An exposed isoleucine, set on a helix among charged and polar neighbours, marks this site on RNA polymerase subunit sigma-70 from Clostridium. The binder facing it is a helical minibinder of 66 residues.

Target sequence: MDKRILEQYIDACAQVKETKAELEKIRRAKKRQEQDVVKGSSHDFPYTMQTYRIEGLAYASMQEPGAEDRLEEVLKERLRNAARIKQDVEVWINTIPVRMQRIIRYRIFEGMTWEQVAIRMGRGATEISMKKEYSRFMG

Starting binder: NELLEAVIRLRRSRTKSFQELENEFEESGYNEDPELAGAMDALVDDFFEFLNVAYALEKAIEEASQ

Modelled complex:
């Protein structure tokens, strides 16, 4: 195992995040479509608002029936994949210098910003120096 | 956006000051006293809360200015 396994994990996590965002879009579109029952309820709405609701309904129509269920299954698979890769990352991370183990755990596993990583590492670490150490190590 | 830049400047300035405090605390040897080390750990936690709030405000300003 080598450092490419960490890159695979980062990509797998990004893929999970992207899938969650897409699922949220589908759920929001469904919620807007359910609210279309009021589209003829008020003449207070300008023509633009009625057009917006029609466009929202068209967007929801582009989301095929069962699209939410299919994307939920995709999300489950991507979560399993990330978990599988994480196990390999845990094996690999134990083989690298302890300082880099800490940086990677703070940044990648715990999701800290580089500022927060610098504070956790102490000893004169800065946002810039933490980014540089990581970049040099990961090549 | 002047407000966003002001928030970022405040955050970075406070981070620099906190890092200087952290370095002095460690160089003084006070980190070997359990009571003082515990107090410093609590201060780190409080500072992380400030950072998270600042990050959230920066994100909100960015979204509002879109």
């Amino acid at each position: 195992m080598d450092k490419r396994i960490l890159e695979q994990y980062i990509d797998a996590c990004a893929q999970v995040k992207e899938t969650k965002a897409e699922l949220e879009k589908i759920r929001r579109a469904k919620k807007r479509q359910e609210q279309d029952v009021v589209k003829g309820s008020s003449h207070d709405f300008p023509y633009t608002m009625q057009t917006y609701r029609i466009e929202g309904l068209a967007y929801a129509s582009m989301q095929e029936p069962g699209a939410e269920d299919r994307l939920e299954e995709v999300l489950k698979e991507r979560l399993r994949n990330a978990a599988r890769i994480k196990q390999d990352v845990e094996v690999w991370i134990n083989t690298i210098p302890v300082r880099m183990q800490r940086i990677i755990r703070y940044r990648i596993f715990e999701g800290m910003t580089w500022e927060q990583v610098a504070i956790r590492m102490g000893r004169g670490a800065t946002e810039i120096s933490m980014k540089k150490e990581y970049s040099r190590f990961m090549g | 956006n002047e407000l966003l830049e002001a928030v970022i400047r405040l955050r970075r300035s406070r981070t620099k000051s906190f890092q200087e405090l952290e370095n002095e605390f460690e160089e003084s040897g006070y980190n070997e006293d359990p009571e003082l080390a515990g107090a410093m750990d609590a201060l780190v936690d409080d500072f992380f809360e400030f950072l998270n709030v600042a990050y959230a405000l920066e994100k909100a300003i960015e979204e509002a200015s879109q």

Nothing here rests on a binding experiment: every structure and outcome is predicted. Each candidate mutates the incumbent, the best binder so far.

## Candidate 1: position 19

Gln19, on the binder's first helix, hydrogen-bonds to the backbone of target Ala125. Does mutating glutamine 19 to tryptophan weaken or strengthen the grip?

It greatly weakens the predicted grip, and no reliable bound arrangement emerges. The bulky indole probably cannot reproduce the slender amide's bond to the target loop.

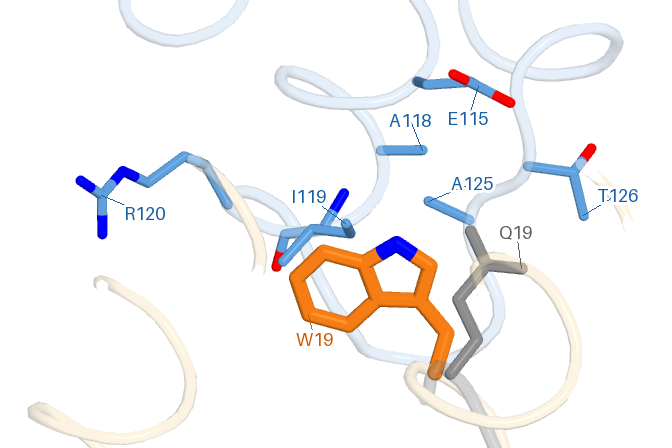
Glutamine 19 to tryptophan is overlaid on the incumbent's pose, with the old side chain gray, the new one orange and target residues, including Ile119 and Ala125, blue. Only one of the repeated predictions is pictured each time, with dashes for its possible hydrogen bonds; the discussion ignores those that don't recur across predictions.

## Candidate 2: positions 11, 26 and 51

Binder Arg11 and Glu26 form salt bridges with target Glu115 and Arg123 respectively, while binder Leu51 grazes the target helix. With arginine 11 to leucine, glutamate 26 to methionine and leucine 51 to valine, does binding drop?

Yes, predicted binding drops sharply, leaving the binder's placement uncertain. Lost charge pairing is a plausible cause, though no single mutation can be blamed.

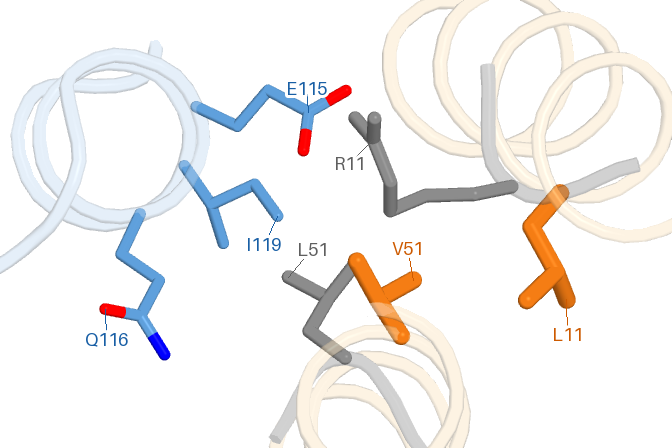
Leucine 51 to valine and arginine 11 to leucine are overlaid on the incumbent's pose beside target Glu115, Gln116 and Ile119.

## Candidate 3: position 55

Tyr55, on the binder's second helix, rests against target Thr113 and hydrogen-bonds to it and Glu115. Does binding rise after tyrosine 55 to glutamine?

No, it is predicted to fall. The complex is too uncertain to read, but glutamine probably lacks the ring's reach and packing surface.

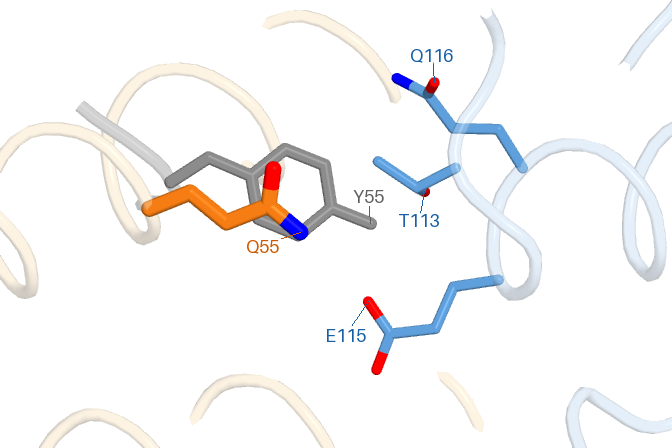
Tyrosine 55 to glutamine appears beside target Thr113, Glu115 and Gln116.

## Candidate 4: position 31

Asn31, in the binder's loop, makes no lasting target contact. Does asparagine 31 to aspartate loosen or tighten the grip?

It tightens the predicted grip, and this candidate becomes the incumbent. Asp31 makes no lasting contact either, but binder Glu26 gains a hydrogen bond to the backbone of target Arg123, and binder Val44 settles against target Ile119. The added negative charge may suit this arginine-bearing stretch of the target.

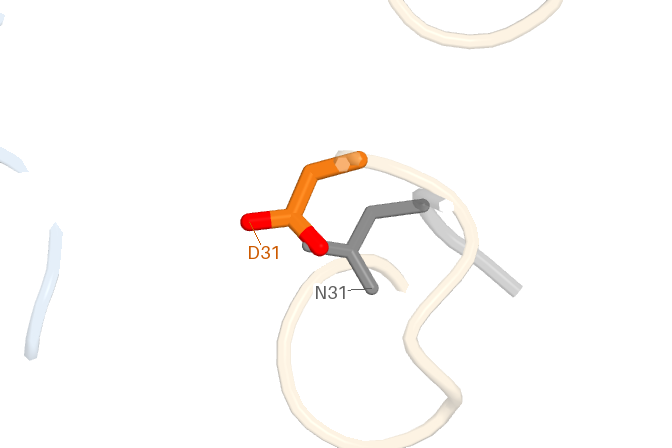
Asparagine 31 to aspartate is shown with no target residue near enough to draw.

## Candidate 5: position 11

Arg11, on the binder's first helix, pairs with target Glu115. With arginine 11 to tyrosine, does binding drop?

Yes, computed binding drops steeply, with no dependable docking. Neutral tyrosine cannot replace the salt bridge, which likely explains the loss.

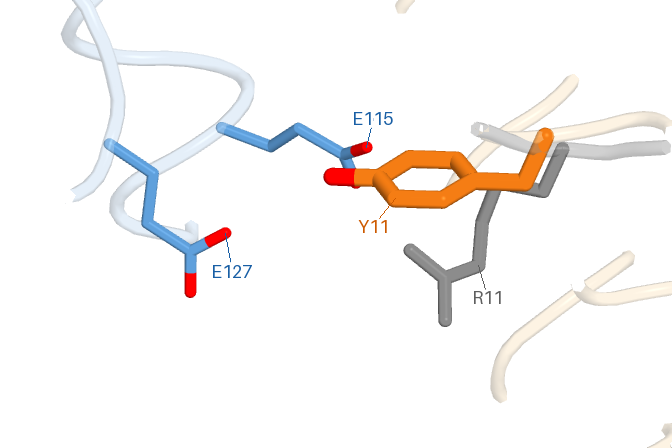
Arginine 11 to tyrosine is superimposed on the incumbent's pose near target Glu115 and Glu127.

## Candidate 6: position 48

Phe48, on the binder's second helix, lies against target Met112, Gln116, Ile119 and Arg120. Does binding rise after phenylalanine 48 to tryptophan?

No, predicted binding falls a long way, and the binder finds no convincing placement. The larger ring may hold the helices apart.

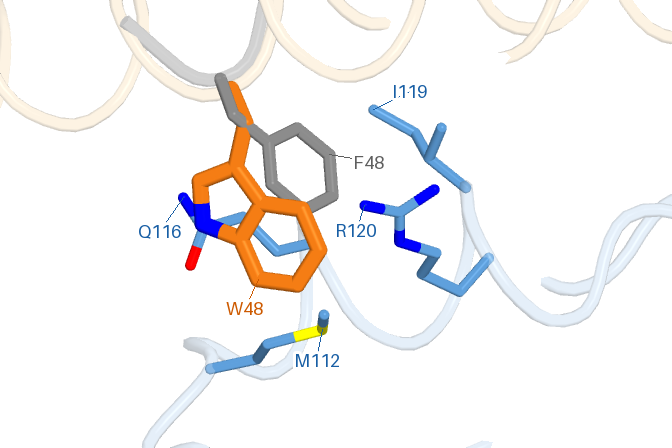
Phenylalanine 48 to tryptophan is overlaid on the incumbent's pose among target Met112, Gln116, Ile119 and Arg120.

## Candidate 7: position 11

Does arginine 11 to methionine, replacing the binder's salt-bridge partner for target Glu115, weaken or strengthen the grip?

It severely weakens the modelled grip, and no trustworthy complex results. Methionine is long and flexible but fares poorly, as tyrosine does, suggesting that arginine's charged tip is what matters.

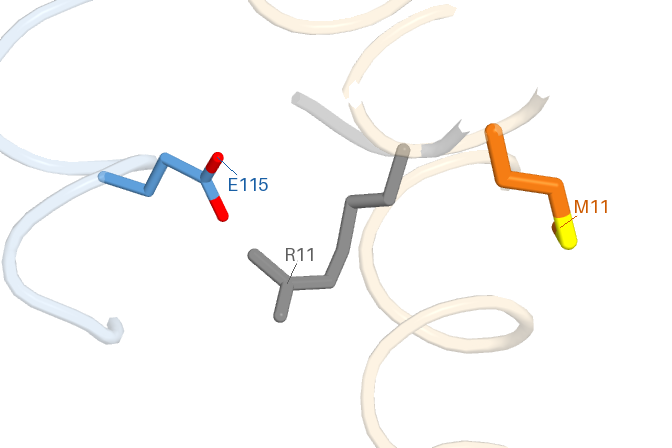
Arginine 11 to methionine is superimposed on the incumbent's pose beside target Glu115.

## Candidate 8: position 18

Phe18, on the binder's first helix, presses against target Ile119. With phenylalanine 18 to tyrosine, does binding drop?

Yes, predicted binding drops heavily, and the docking becomes unclear. The added hydroxyl may crowd a snug hydrophobic contact or be buried without a partner.

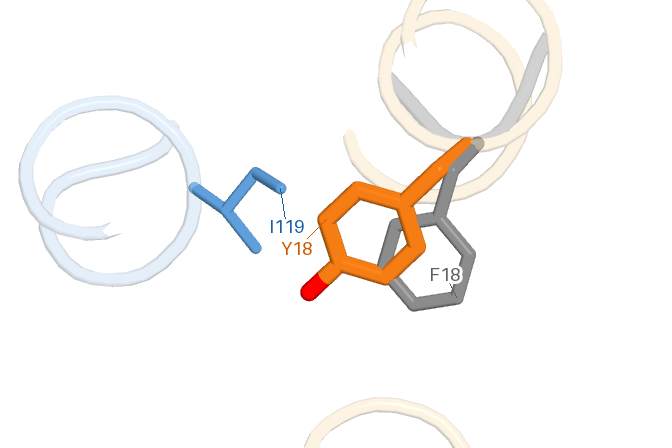
Phenylalanine 18 to tyrosine is overlaid on the incumbent's pose beside target Ile119.

## Candidate 9: positions 22, 26 and 48

Binder Glu22 leans on target Ile119, binder Glu26 bonds to the backbone of target Arg123, and binder Phe48 covers target Met112, Gln116, Ile119 and Arg120. Does binding rise after glutamate 22 to glutamine, glutamate 26 to valine and phenylalanine 48 to leucine?

Yes, predicted binding rises, and all three mutations join Asp31 in the incumbent. Gln22 hydrogen-bonds to the backbone of target Ile119, while Val26 only brushes target Arg123. Leu48 packs against target Gln116 and Ile119, and its backbone bonds to Gln116. Binder Gln19 now meets Ile119 as binder Val44 loses that packing, and binder Leu51 closes on target Glu115 and Gln116.

Unlike glutamate, glutamine can donate a hydrogen bond to a backbone carbonyl, and the smaller leucine may let the helices sit closer. The credit belongs to the combination.

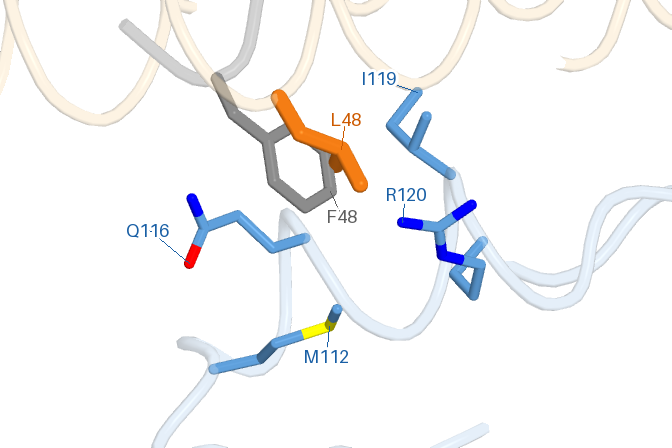
Phenylalanine 48 to leucine appears among target Met112, Gln116, Ile119 and Arg120.

## Candidate 10: position 48

Binder Leu48 sits against target Gln116 and Ile119. Does leucine 48 to arginine loosen or tighten the grip?

It loosens the predicted grip drastically. Arg48 keeps the contacts with target Gln116 and reaches Met112, but leaves Ile119. Losing that hydrophobic contact probably hurts, as may a positive charge near target Arg120.

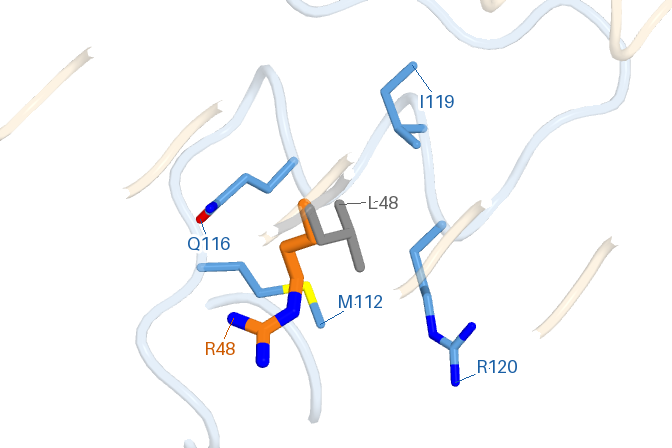
Leucine 48 to arginine is shown with target Met112, Gln116, Ile119 and Arg120.

## Candidate 11: positions 19, 45 and 55

Binder Gln19 contacts target Ile119 and Ala125, binder Asp45 pairs with target Arg120, and binder Tyr55 engages target Thr113, Glu115 and Gln116. With glutamine 19 to valine, aspartate 45 to glutamate and tyrosine 55 to serine, does binding drop?

Yes, computed binding plunges. Glu45 keeps the salt bridge, but Val19 merely skims the target, Ser55 has no stable contact, and binder Leu48 loses its backbone bond. The shortened side chains at 19 and 55 are the likelier causes.

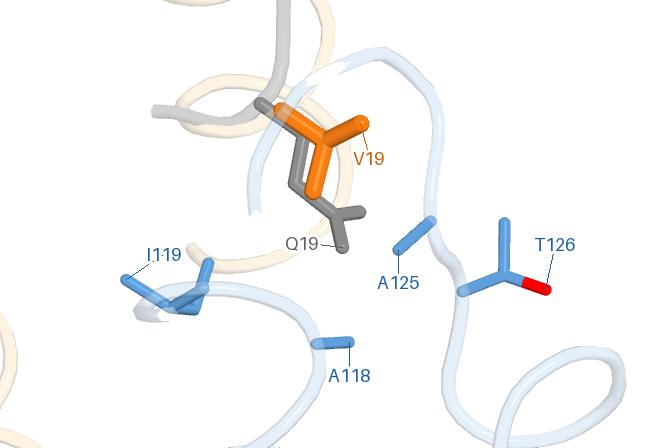
Glutamine 19 to valine appears beside target Ala118, Ile119, Ala125 and Thr126.

## Candidate 12: positions 11, 15 and 44

Binder Arg11 and Thr15 hold target Glu115 by salt bridge and hydrogen bond respectively, while binder Val44 grazes target Ile119 and Arg120. Does binding rise after arginine 11 to histidine, threonine 15 to lysine and valine 44 to methionine?

No, predicted binding falls sharply, with no clear bound structure. Lysine offers a positive charge, so geometry around Glu115 may matter too, although the mutations' effects cannot be separated.

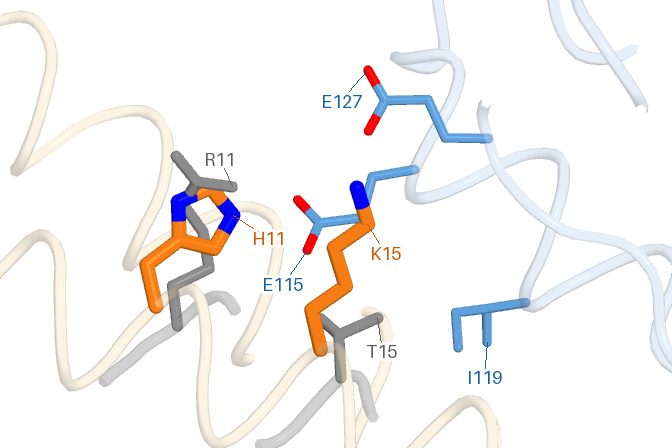
Threonine 15 to lysine and arginine 11 to histidine are overlaid on the incumbent's pose near target Glu115, Ile119 and Glu127.

## Candidate 13: position 48

Binder Leu48 touches target Gln116 and Ile119. Does leucine 48 to tyrosine weaken or strengthen the grip?

It greatly weakens the expected grip. Tyr48 lies against target Met112, Gln116 and Arg120, but the Ile119 packing and the backbone bond to Gln116 are gone. Like arginine, this long, polar-tipped side chain seems to fit poorly beside the isoleucine.

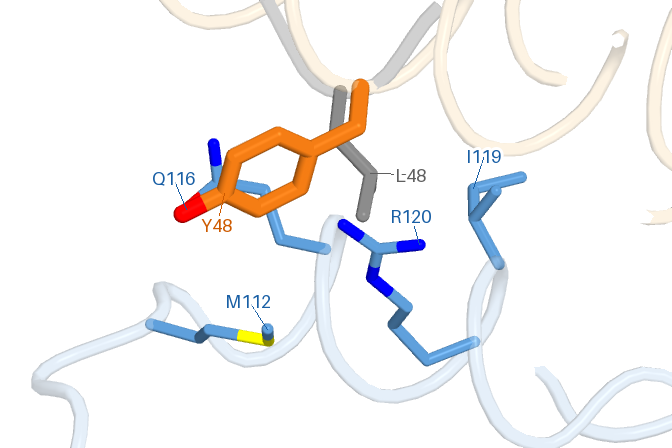
Leucine 48 to tyrosine is shown among target Met112, Gln116, Ile119 and Arg120.

## Candidate 14: positions 23, 47 and 51

Binder Asn23 bonds to the backbone of target Gly124, binder Phe47 meets target Ile119, and binder Leu51 rests on target Glu115 and Gln116. With asparagine 23 to arginine, phenylalanine 47 to leucine and leucine 51 to isoleucine, does binding drop?

Yes, it is predicted to drop. Arg23 finds no lasting partner, Leu47 retains Ile119, and Ile51 keeps only Gln116. Binder Arg12 replaces Arg11 in packing against Glu115, and binder Gln19 slips off Ile119. The lost loop bond and the shifted packing may both contribute.

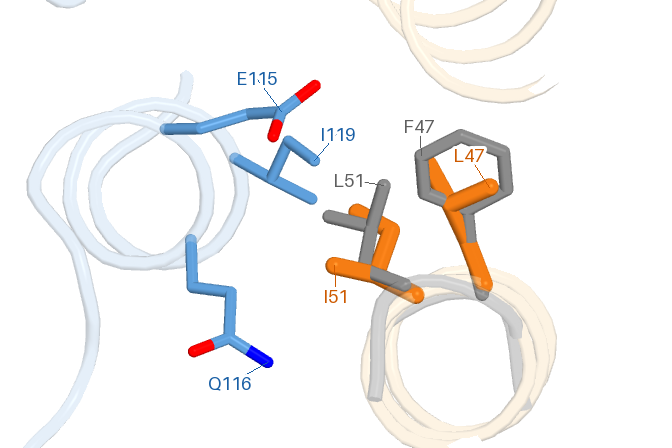
Leucine 51 to isoleucine and phenylalanine 47 to leucine appear beside target Glu115, Gln116 and Ile119.

## Candidate 15: position 55

Binder Tyr55 hydrogen-bonds to target Thr113 and Glu115 and lies against Thr113 and Gln116. Does binding rise after tyrosine 55 to glycine?

No, modelled binding falls. Gly55 keeps none of these contacts, which probably explains the loss, and glycine may also destabilize the helix.

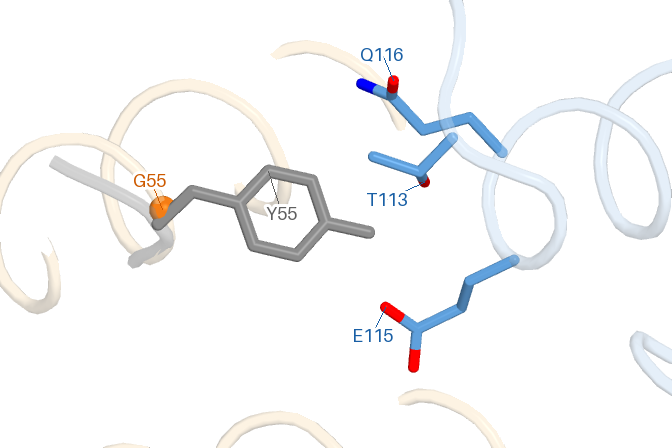
Tyrosine 55 to glycine is shown with target Thr113, Glu115 and Gln116.

## Candidate 16: position 32

Glu32, in the binder's loop, has no persistent target contact. Does glutamate 32 to glutamine loosen or tighten the grip?

Neither: the predicted grip is essentially unchanged, and the incumbent stays. Gln32 also lacks a regular partner, which may be why the mutation matters little.

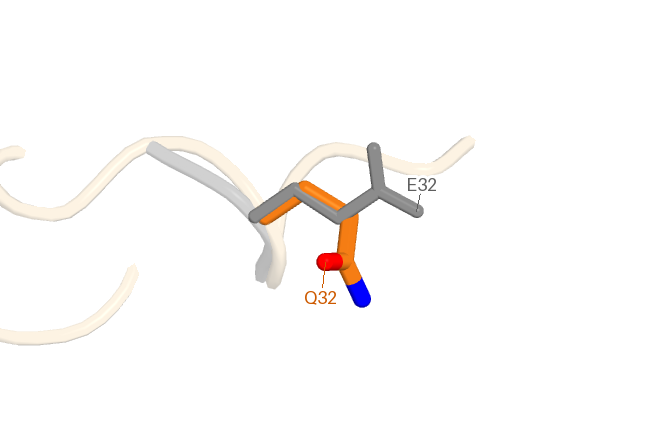
Glutamate 32 to glutamine is shown with no target residue close enough to include.

## What the predictions favor

The best design is candidate 9, predicted to bind far better than the start. It carries asparagine 31 to aspartate, glutamate 22 to glutamine, glutamate 26 to valine and phenylalanine 48 to leucine.

Final binder: NELLEAVIRLRRSRTKSFQELQNEFVESGYDEDPELAGAMDALVDDFLEFLNVAYALEKAIEEASQ

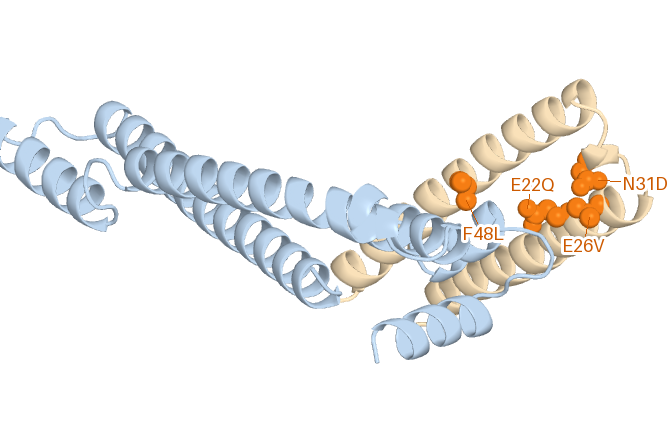
The whole final complex shows the target in pale blue and the binder in pale orange, with side chains that differ from the start as orange spheres.

The predictions favor a close hydrophobic fit around target Ile119, supplied by binder Phe18, Phe47 and Leu48, with Leu51 packing nearby. At target Glu115 they favor binder Arg11, supported by hydrogen bonds from Thr15 and Tyr55. The binder's amides, Gln19, Gln22 and Asn23, bond to the target backbone at Ala125, Ile119 and Gly124 respectively.

Complementary charges complete the final model. Binder Arg12 pairs with target Glu127, and binder Asp45 with target Arg120. Binder Asp31, without a stable partner when introduced, here pairs with target Arg123.

The mutations to avoid, by these predictions, are those that remove the binder's charge at 11, add a hydroxyl at 18, put tryptophan at 19, shorten the tyrosine at 55, or place an oversized or polar-tipped side chain at 48.